Mutating a minibinder against pyridoxamine 5'-phosphate oxidase

Target sequence: MTTPSASSPSVARMVELVREESLRLLASVSMGRVGFTHQALPVIRPVNHLVTDNGDIVIRTHAGAALLTSASASEVVVYEADRIDEDTHTGWSVMVTGKASRVTDPQVLSRYHVELTPWVNRDMEYVVRIKAELVAGYRLTR

Starting binder, 66 residues: MDDDGSMTFEEAQKQLKKLQKQLKALEKKQRKNGSAEIERNLWEIRRLIAALRMLVRAKERQERAS

Computed backbone of the complex, before any changes:
């Protein structure tokens, strides 16, 4: 009996990604989560998104009134998406932090309504743009 | 009104102070009558604060470099 089984647990390594790769990964999925505060409580909502040519995030959400009740003020939000394999614990995660504002231009709104697929089509929806002011991306590898 | 819609360093600091005040209020509620819901909310606010701290640091570096 010469070789016991190697049973060391796999530990995923976390590798920082540059902005361009992070945004490319974010664009490769259609759904994420927007986080903000409303009435001093955290709110997290799953939403569909698009990544614009400038790297900004555009979402369509029923939570727009809560997100934008302080729309005239500089409101920070966090937007996150990931794709992580549950078995291997490898994949990636991207978080975008920046200012959220409502999109009101009718021509821009018409374009985004066509390109975004809503999860729920029940209430008034807002189109919100999130400036990608800070982008933090990580890849989990073996 | 403003130029490109990005936050200034001062605006980012103001938002961070706002979130920190919200965190303190929620921590007080947890001490008073803790719950799983409040604990989850604390976790979420702390994540938002961490993200905003990184943004504030990035904005600070930009100001010093100019």
């Amino acid at each position: 009996m010469t070789t016991p089984s190697a049973s060391s647990p796999s530990v995923a390594r976390m590798v920082e990604l540059v902005r361009e790769e992070s945004l490319r990964l974010l664009a490769s999925v259609s759904m994420g989560r927007v986080g903000f505060t409303h009435q001093a409580l955290p709110v997290i909502r799953p939403v569909n998104h698009l990544v614009t040519d400038n790297g900004d995030i555009v979402i369509r959400t029923h939570a727009g009134a809560a997100l934008l009740t302080s729309a005239s003020a500089s409101e920070v939000v966090v937007y996150e998406a990931d794709r992580i394999d549950e078995d291997t614990h490898t994949g990636w995660s991207v978080m975008v932090t920046g200012k959220a504002s409502r999109v009101t231009d009718p021509q821009v709104l018409s374009r985004y309504h066509v390109e975004l697929t809503p999860w729920v089509n029940r209430d008034m929806e807002y189109v919100v743009r999130i400036k990608a002011e800070l982008v933090a991306g990580y890849r989990l590898t073996r | 009104m403003d130029d490109d819609g990005s936050m200034t360093f001062e605006e980012a600091q103001k938002q961070l102070k706002k979130l920190q005040k919200q965190l303190k209020a929620l921590e007080k509620k947890q001490r008073k009558n803790g719950s799983a819901e409040i604990e989850r909310n604390l976790w979420e606010i702390r994540r938002l604060i961490a993200a905003l701290r990184m943004l504030v640091r990035a904005k600070e570096r930009q100001e010093r470099a100019s």

The site was a patch of the oxidase's strands and adjoining loops. Binder helix 1 ran past target T37, A40, S74 and E75. Helix 2 lay across target P42, I44, V76, V78 and T97, making salt bridges to E80 and E133, while M7 in the binder's N-terminal loop sat by target V76, K99 and E133.

All structures and effects here were computed, and none has experimental confirmation. A script chose the mutations, and each design was compared with the parent sequence, meaning the best one up to that point.

Design 1. With E44->Y and R47->K in helix 2, predicted binding was far weaker than the parent sequence's. Binder E44 had rested against target P42 and I44, and R47 had formed a salt bridge with target E80. The variant could not be placed reliably. A bulky ring may have crowded the surface, or lysine may have been a poor substitute for arginine's broad charged group.

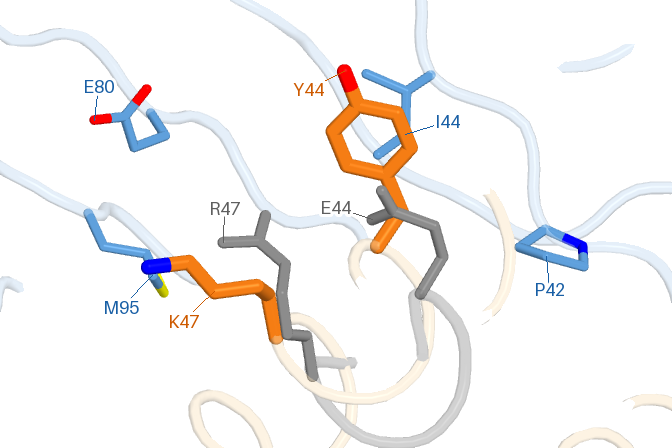
E44->Y and R47->K beside target P42, I44, E80 and M95, with old side chains gray, new ones orange and target residues blue. In every panel, a dashed line is a polar contact in that particular model; the text counts only contacts that most of the models share.

Design 2. The computed effect of I38->N in helix 2 was an improvement, and this became the parent sequence. Neither side chain held a steady contact with the target at this stage, so the contacts did not explain the gain.

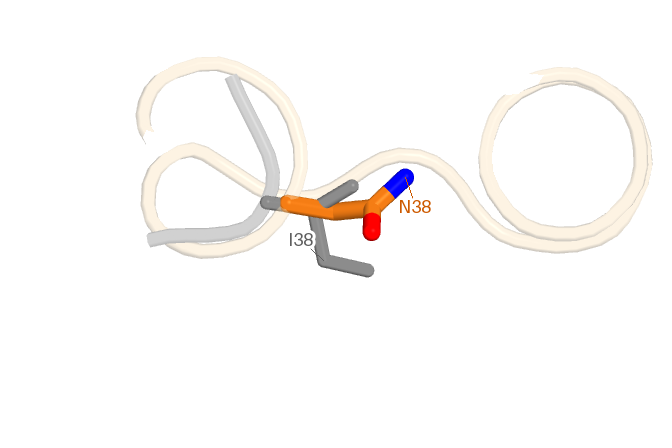
I38->N, with no target residue near enough to be drawn.

Design 3. The variant with L26->Y and I45->A was predicted to be a much weaker binder. L26 in helix 1 had only grazed target A40, L41 and P42, while I45 in helix 2 had leaned on target T37. No dependable binding position emerged. Alanine removed hydrophobic bulk and tyrosine added a rigid ring, and either could have spoiled the fit.

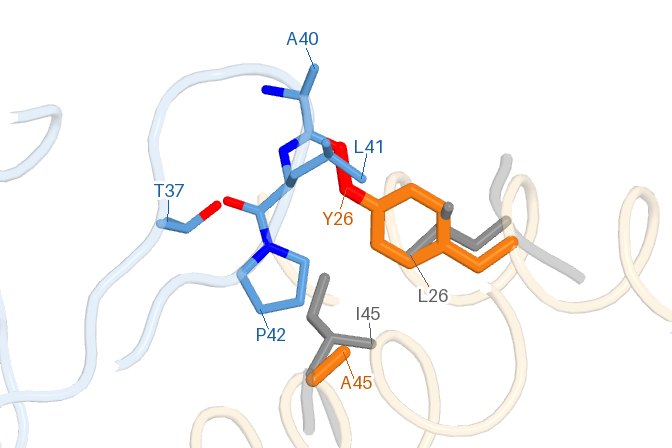
L26->Y and I45->A with target T37, A40, L41 and P42.

Design 4. M7->Q with M54->V seemed to hurt modelled binding badly. Binder M7 had nestled against target V76, K99 and E133, with a backbone hydrogen bond to E133, whereas M54 in helix 2 had just brushed target L134. The variant's placement was uncertain. I would suspect the polar replacement for M7, though valine is also a relatively poor helix former.

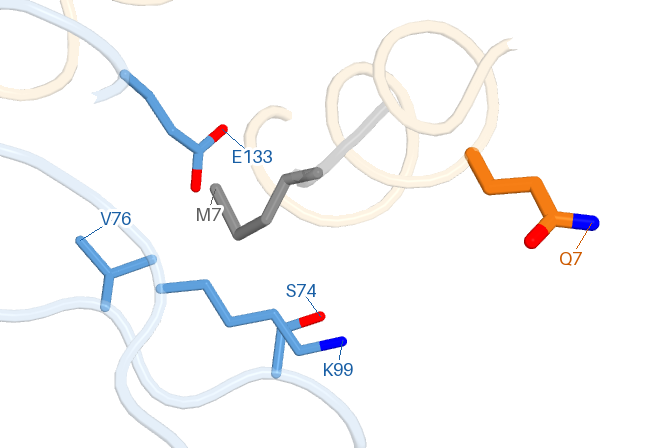
M7->Q laid onto the earlier design's pose, with target S74, V76, K99 and E133.

Design 5. For M54->Y alone, predicted binding fell far below the parent sequence's. Methionine's contact with target L134 had been marginal, yet the tyrosine variant had no convincing fit. Perhaps the spot suited a flexible chain better than a ring, but so light a contact explained little.

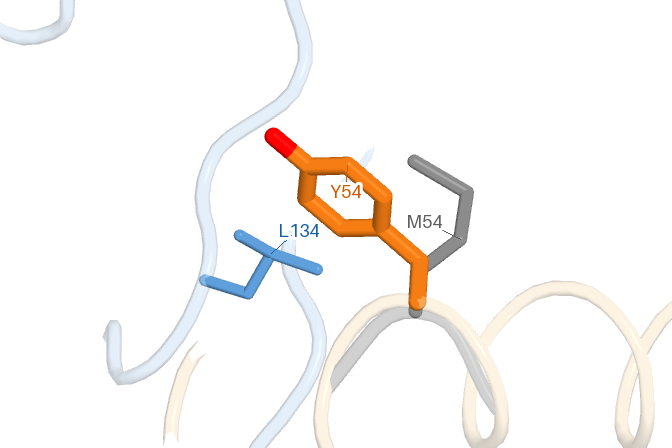
M54->Y laid onto the earlier design's pose, with target L134.

Design 6. The effect of G5->Q and N41->I was a large reduction in computed binding. G5 in the binder's loop had skimmed target K99 and K131, and N41 in helix 2 had sat against target P42. The modelled complex became unreliable. The loop may have needed glycine's flexibility, or branched, nonpolar isoleucine may have fitted poorly in place of asparagine.

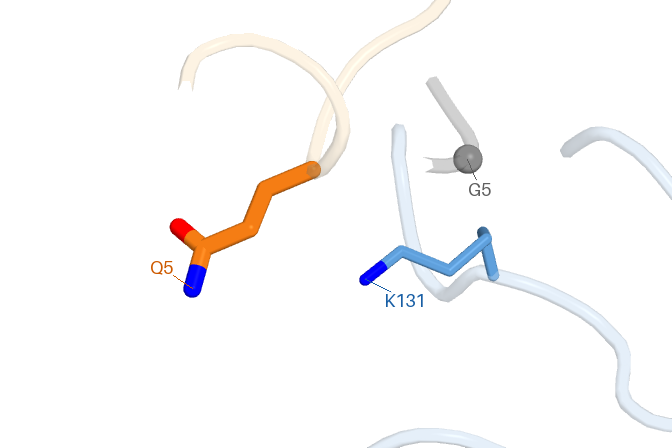
G5->Q laid onto the earlier design's pose, with target K131.

Design 7. The M7->E variant was a far weaker predicted binder than the parent sequence, and its position on the target was unresolved. This isolated the methionine lying against target V76, K99 and E133. Together with design 4, it suggested a need for nonpolar packing here. Glutamate would also have brought negative charge close to target E133, despite the lysine nearby.

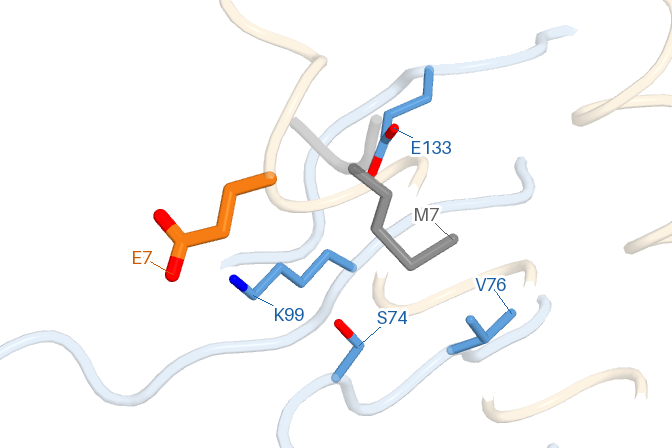
M7->E laid onto the earlier design's pose, with target S74, V76, K99 and E133.

Design 8. D2->N with Q22->D appeared to help predicted binding, and both were carried forward. Binder position 2 had no steady target contact before or after. In helix 1, the shorter D22 stayed against target A40 but lost glutamine's hydrogen bond to T37, while binder K18 gained one to that threonine. This rearrangement may have helped, but neither mutation was tested alone.

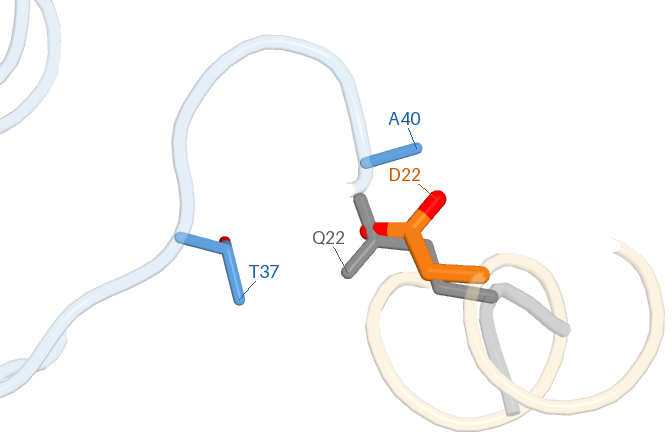
Q22->D with target T37 and A40.

Design 9. With Q15->E and L52->F, modelled binding was much weaker than the parent sequence's. Q15 in helix 1 had lain against target E75 and V76, and L52 in helix 2 against V76 as well. No trustworthy arrangement was found. Repulsion from target E75 and crowding by the phenyl ring were both plausible causes.

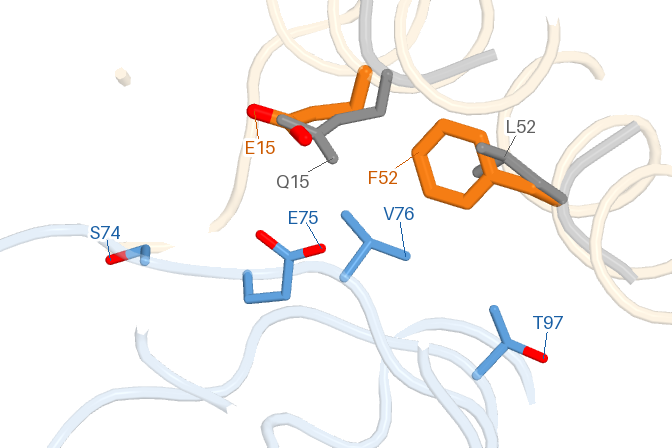
Q15->E and L52->F with target S74, E75, V76 and T97.

Design 10. The computed effect of M54->Y, now on the updated parent sequence, was again a steep reduction. Methionine had still made only glancing contact with target L134, and the variant again lacked a reliable placement. Tyrosine was thus disfavored in both backgrounds.

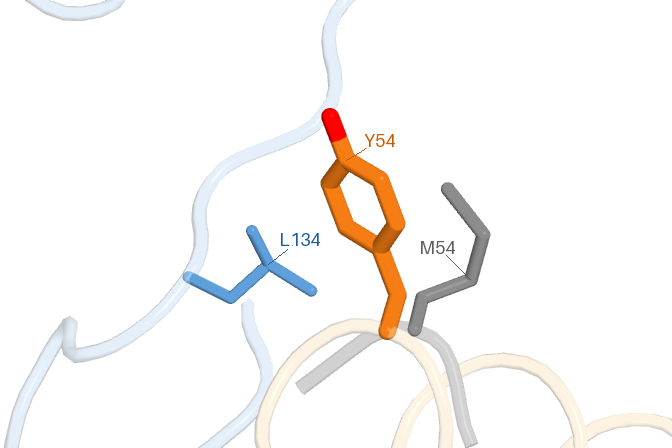
M54->Y with target L134.

Design 11. The variant with L26->I and A58->K was a stronger predicted binder and became the parent sequence. Where leucine had grazed the surface, I26 settled against target T37, A40, L41 and P42. K58 in helix 2 gave up alanine's faint contact with target L134. Binder D22 moved from target A40 to T37, forming a hydrogen bond, and binder K29 hydrogen-bonded to the backbone of target Q39. Binder E44 and L48 lost their packing on target P42 and G35, respectively. Isoleucine's branching near the backbone may have seated helix 1 better, though a contribution from K58 could not be excluded.

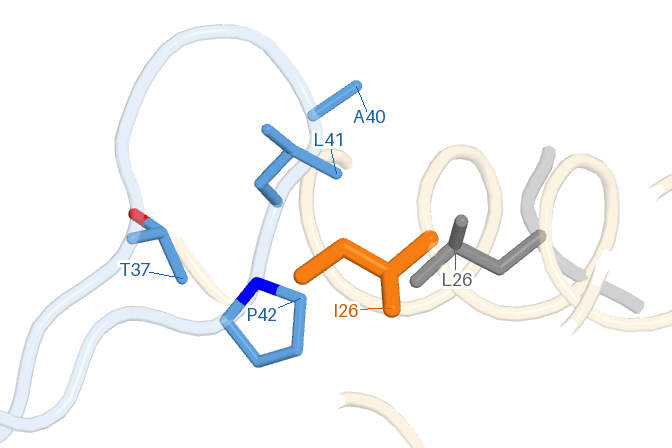
L26->I with target T37, A40, L41 and P42.

Design 12. M7->P with Q15->V looked very damaging to predicted binding. Binder M7 had kept its packing and backbone bond to target E133, and Q15 had hydrogen-bonded to the backbone of target S74 and V76. The variant had no well-defined position. Proline would shorten the side chain and stiffen the loop, and valine cannot make glutamine's hydrogen bonds, so either could have been responsible.

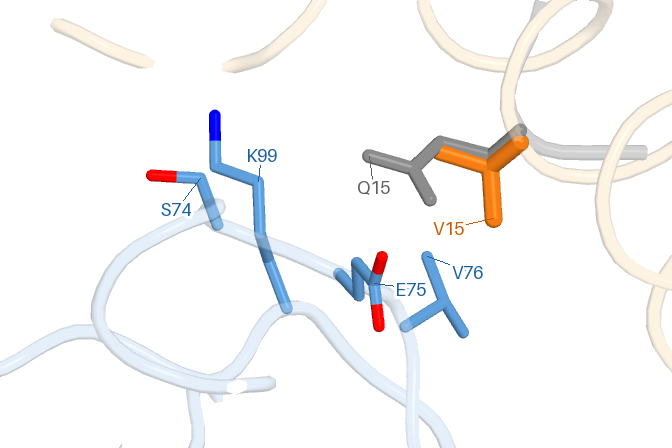
Q15->V laid onto the earlier design's pose, with target S74, E75, V76 and K99.

Design 13. For K29->R and L48->I, computed binding was far below the parent sequence's. In helix 1, R29 hydrogen-bonded to the backbone of target A40 instead of Q39 and lost lysine's packing on A40. In helix 2, I48 touched target F36 and V78 where leucine had touched V77 and V78. Binder L55 gained target L134, but binder N38 lost its packing on target P42, N41 its hydrogen bond to that proline's backbone, and R47 its contact with target M95. These conservative swaps may together have shifted helix 2.

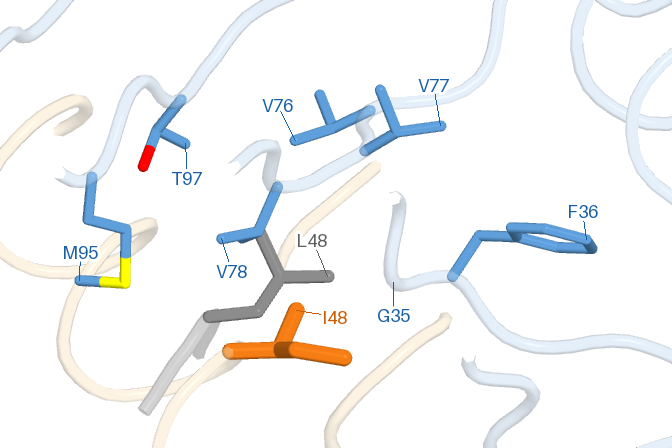
L48->I with target G35, F36, V76, V77, V78, M95 and T97.

Design 14. The effect of E44->D was a reduction in predicted binding. Binder E44 had rested on target I44, close to the like charge of target E80. Aspartate kept the I44 contact and formed a salt bridge with target R33, while binder E11 gained one with target K99. Those contacts looked favorable and did not account for the loss. Aspartate's lower helix propensity was one possible cause.

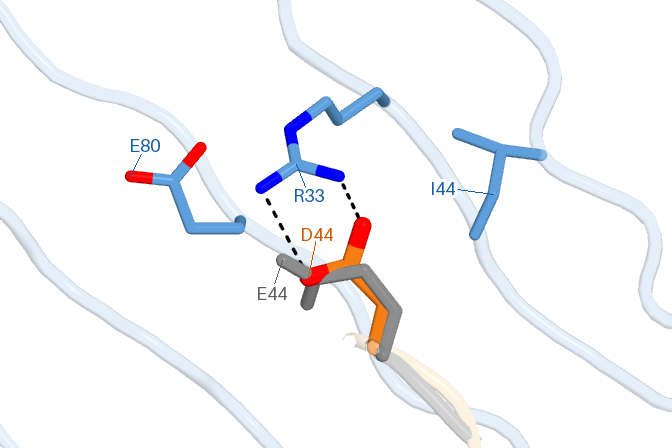
E44->D with target R33, I44 and E80.

Design 15. The L42->F variant was predicted to bind much more weakly than the parent sequence. Binder L42 in helix 2 had hardly reached target P42, and the variant could not be positioned with confidence. The larger ring may have disturbed the binder's own packing or its approach to the proline.

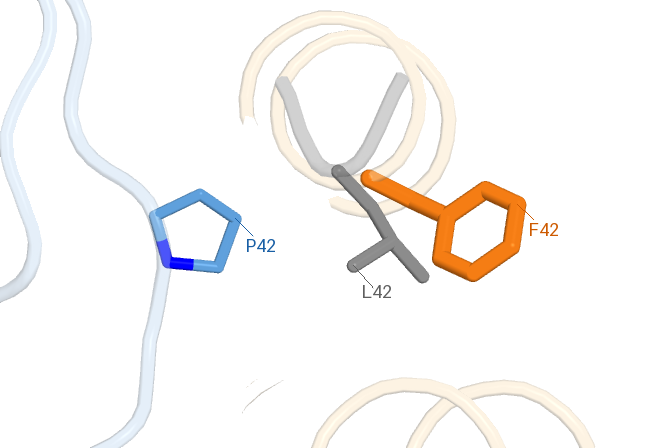
Binder L42->F with target P42.

Design 16. G5->Q with I26->F seemed to hurt modelled binding severely. Binder G5 had brushed target K131, while I26 had fitted against target T37, A40, L41 and P42. No credible complex resulted. This echoed the tyrosine in design 3, suggesting little room for a ring at 26. However, both aromatics came with another mutation, and G5->Q had also appeared in design 6.

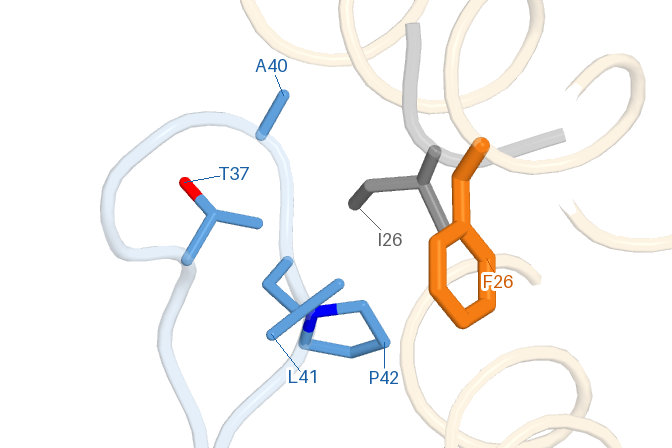
I26->F with target T37, A40, L41 and P42.

Design 17. With A51->M, predicted binding was far weaker than the parent sequence's. This helix 2 alanine had sat directly on target T97, and the variant found no reliable fit. Most likely the helix lay too close to the strand to accommodate methionine.

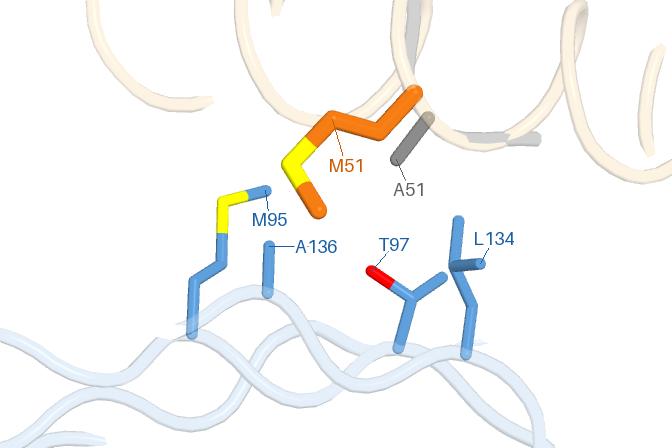
A51->M laid onto the earlier design's pose, with target M95, T97, L134 and A136.

The best overall was design 11, carrying D2->N, Q22->D, L26->I, I38->N and A58->K. Its interface was modelled with confidence, and its predicted binding was far stronger than the starting binder's.

Final sequence: MNDDGSMTFEEAQKQLKKLQKDLKAIEKKQRKNGSAENERNLWEIRRLIAALRMLVRKKERQERAS

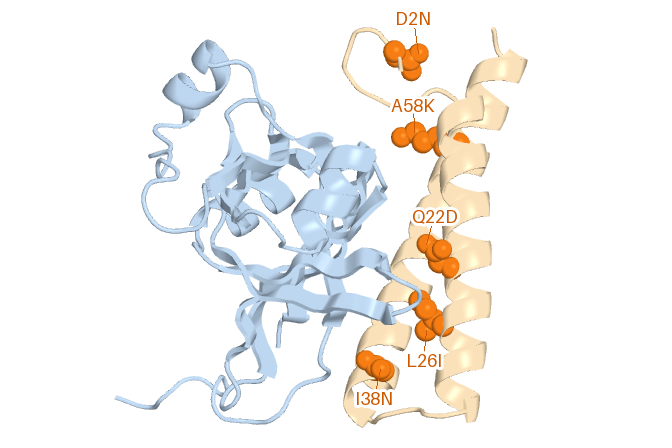
The final complex, with the target pale blue, the binder pale orange and side chains that differ from the start as orange spheres.

For this target, the predictions favor closely fitting aliphatic side chains: binder M7 against target V76, K99 and E133, I26 and I45 around target T37 and P42, L48 on target V77 and V78, and a small A51 over target T97. Asparagine is preferred to isoleucine at binder 38, which touched target P42 in the final model.

Around that packing, the favored design has polar partners. Binder Q15, K29 and N41 hydrogen-bond to the target's backbone, K18 and D22 bond to target T37, and K18, R47 and K59 pair with target E75, E80 and E133, respectively. Many of these positions were changed only in pairs or not at all, so their individual importance is uncertain.

The clearest things to avoid, according to the predictions, are glutamate at binder 7, aspartate at 44, phenylalanine at 42, methionine at 51 and tyrosine at 54. Aromatics at 26 are also suspect, on the weaker evidence of paired mutations.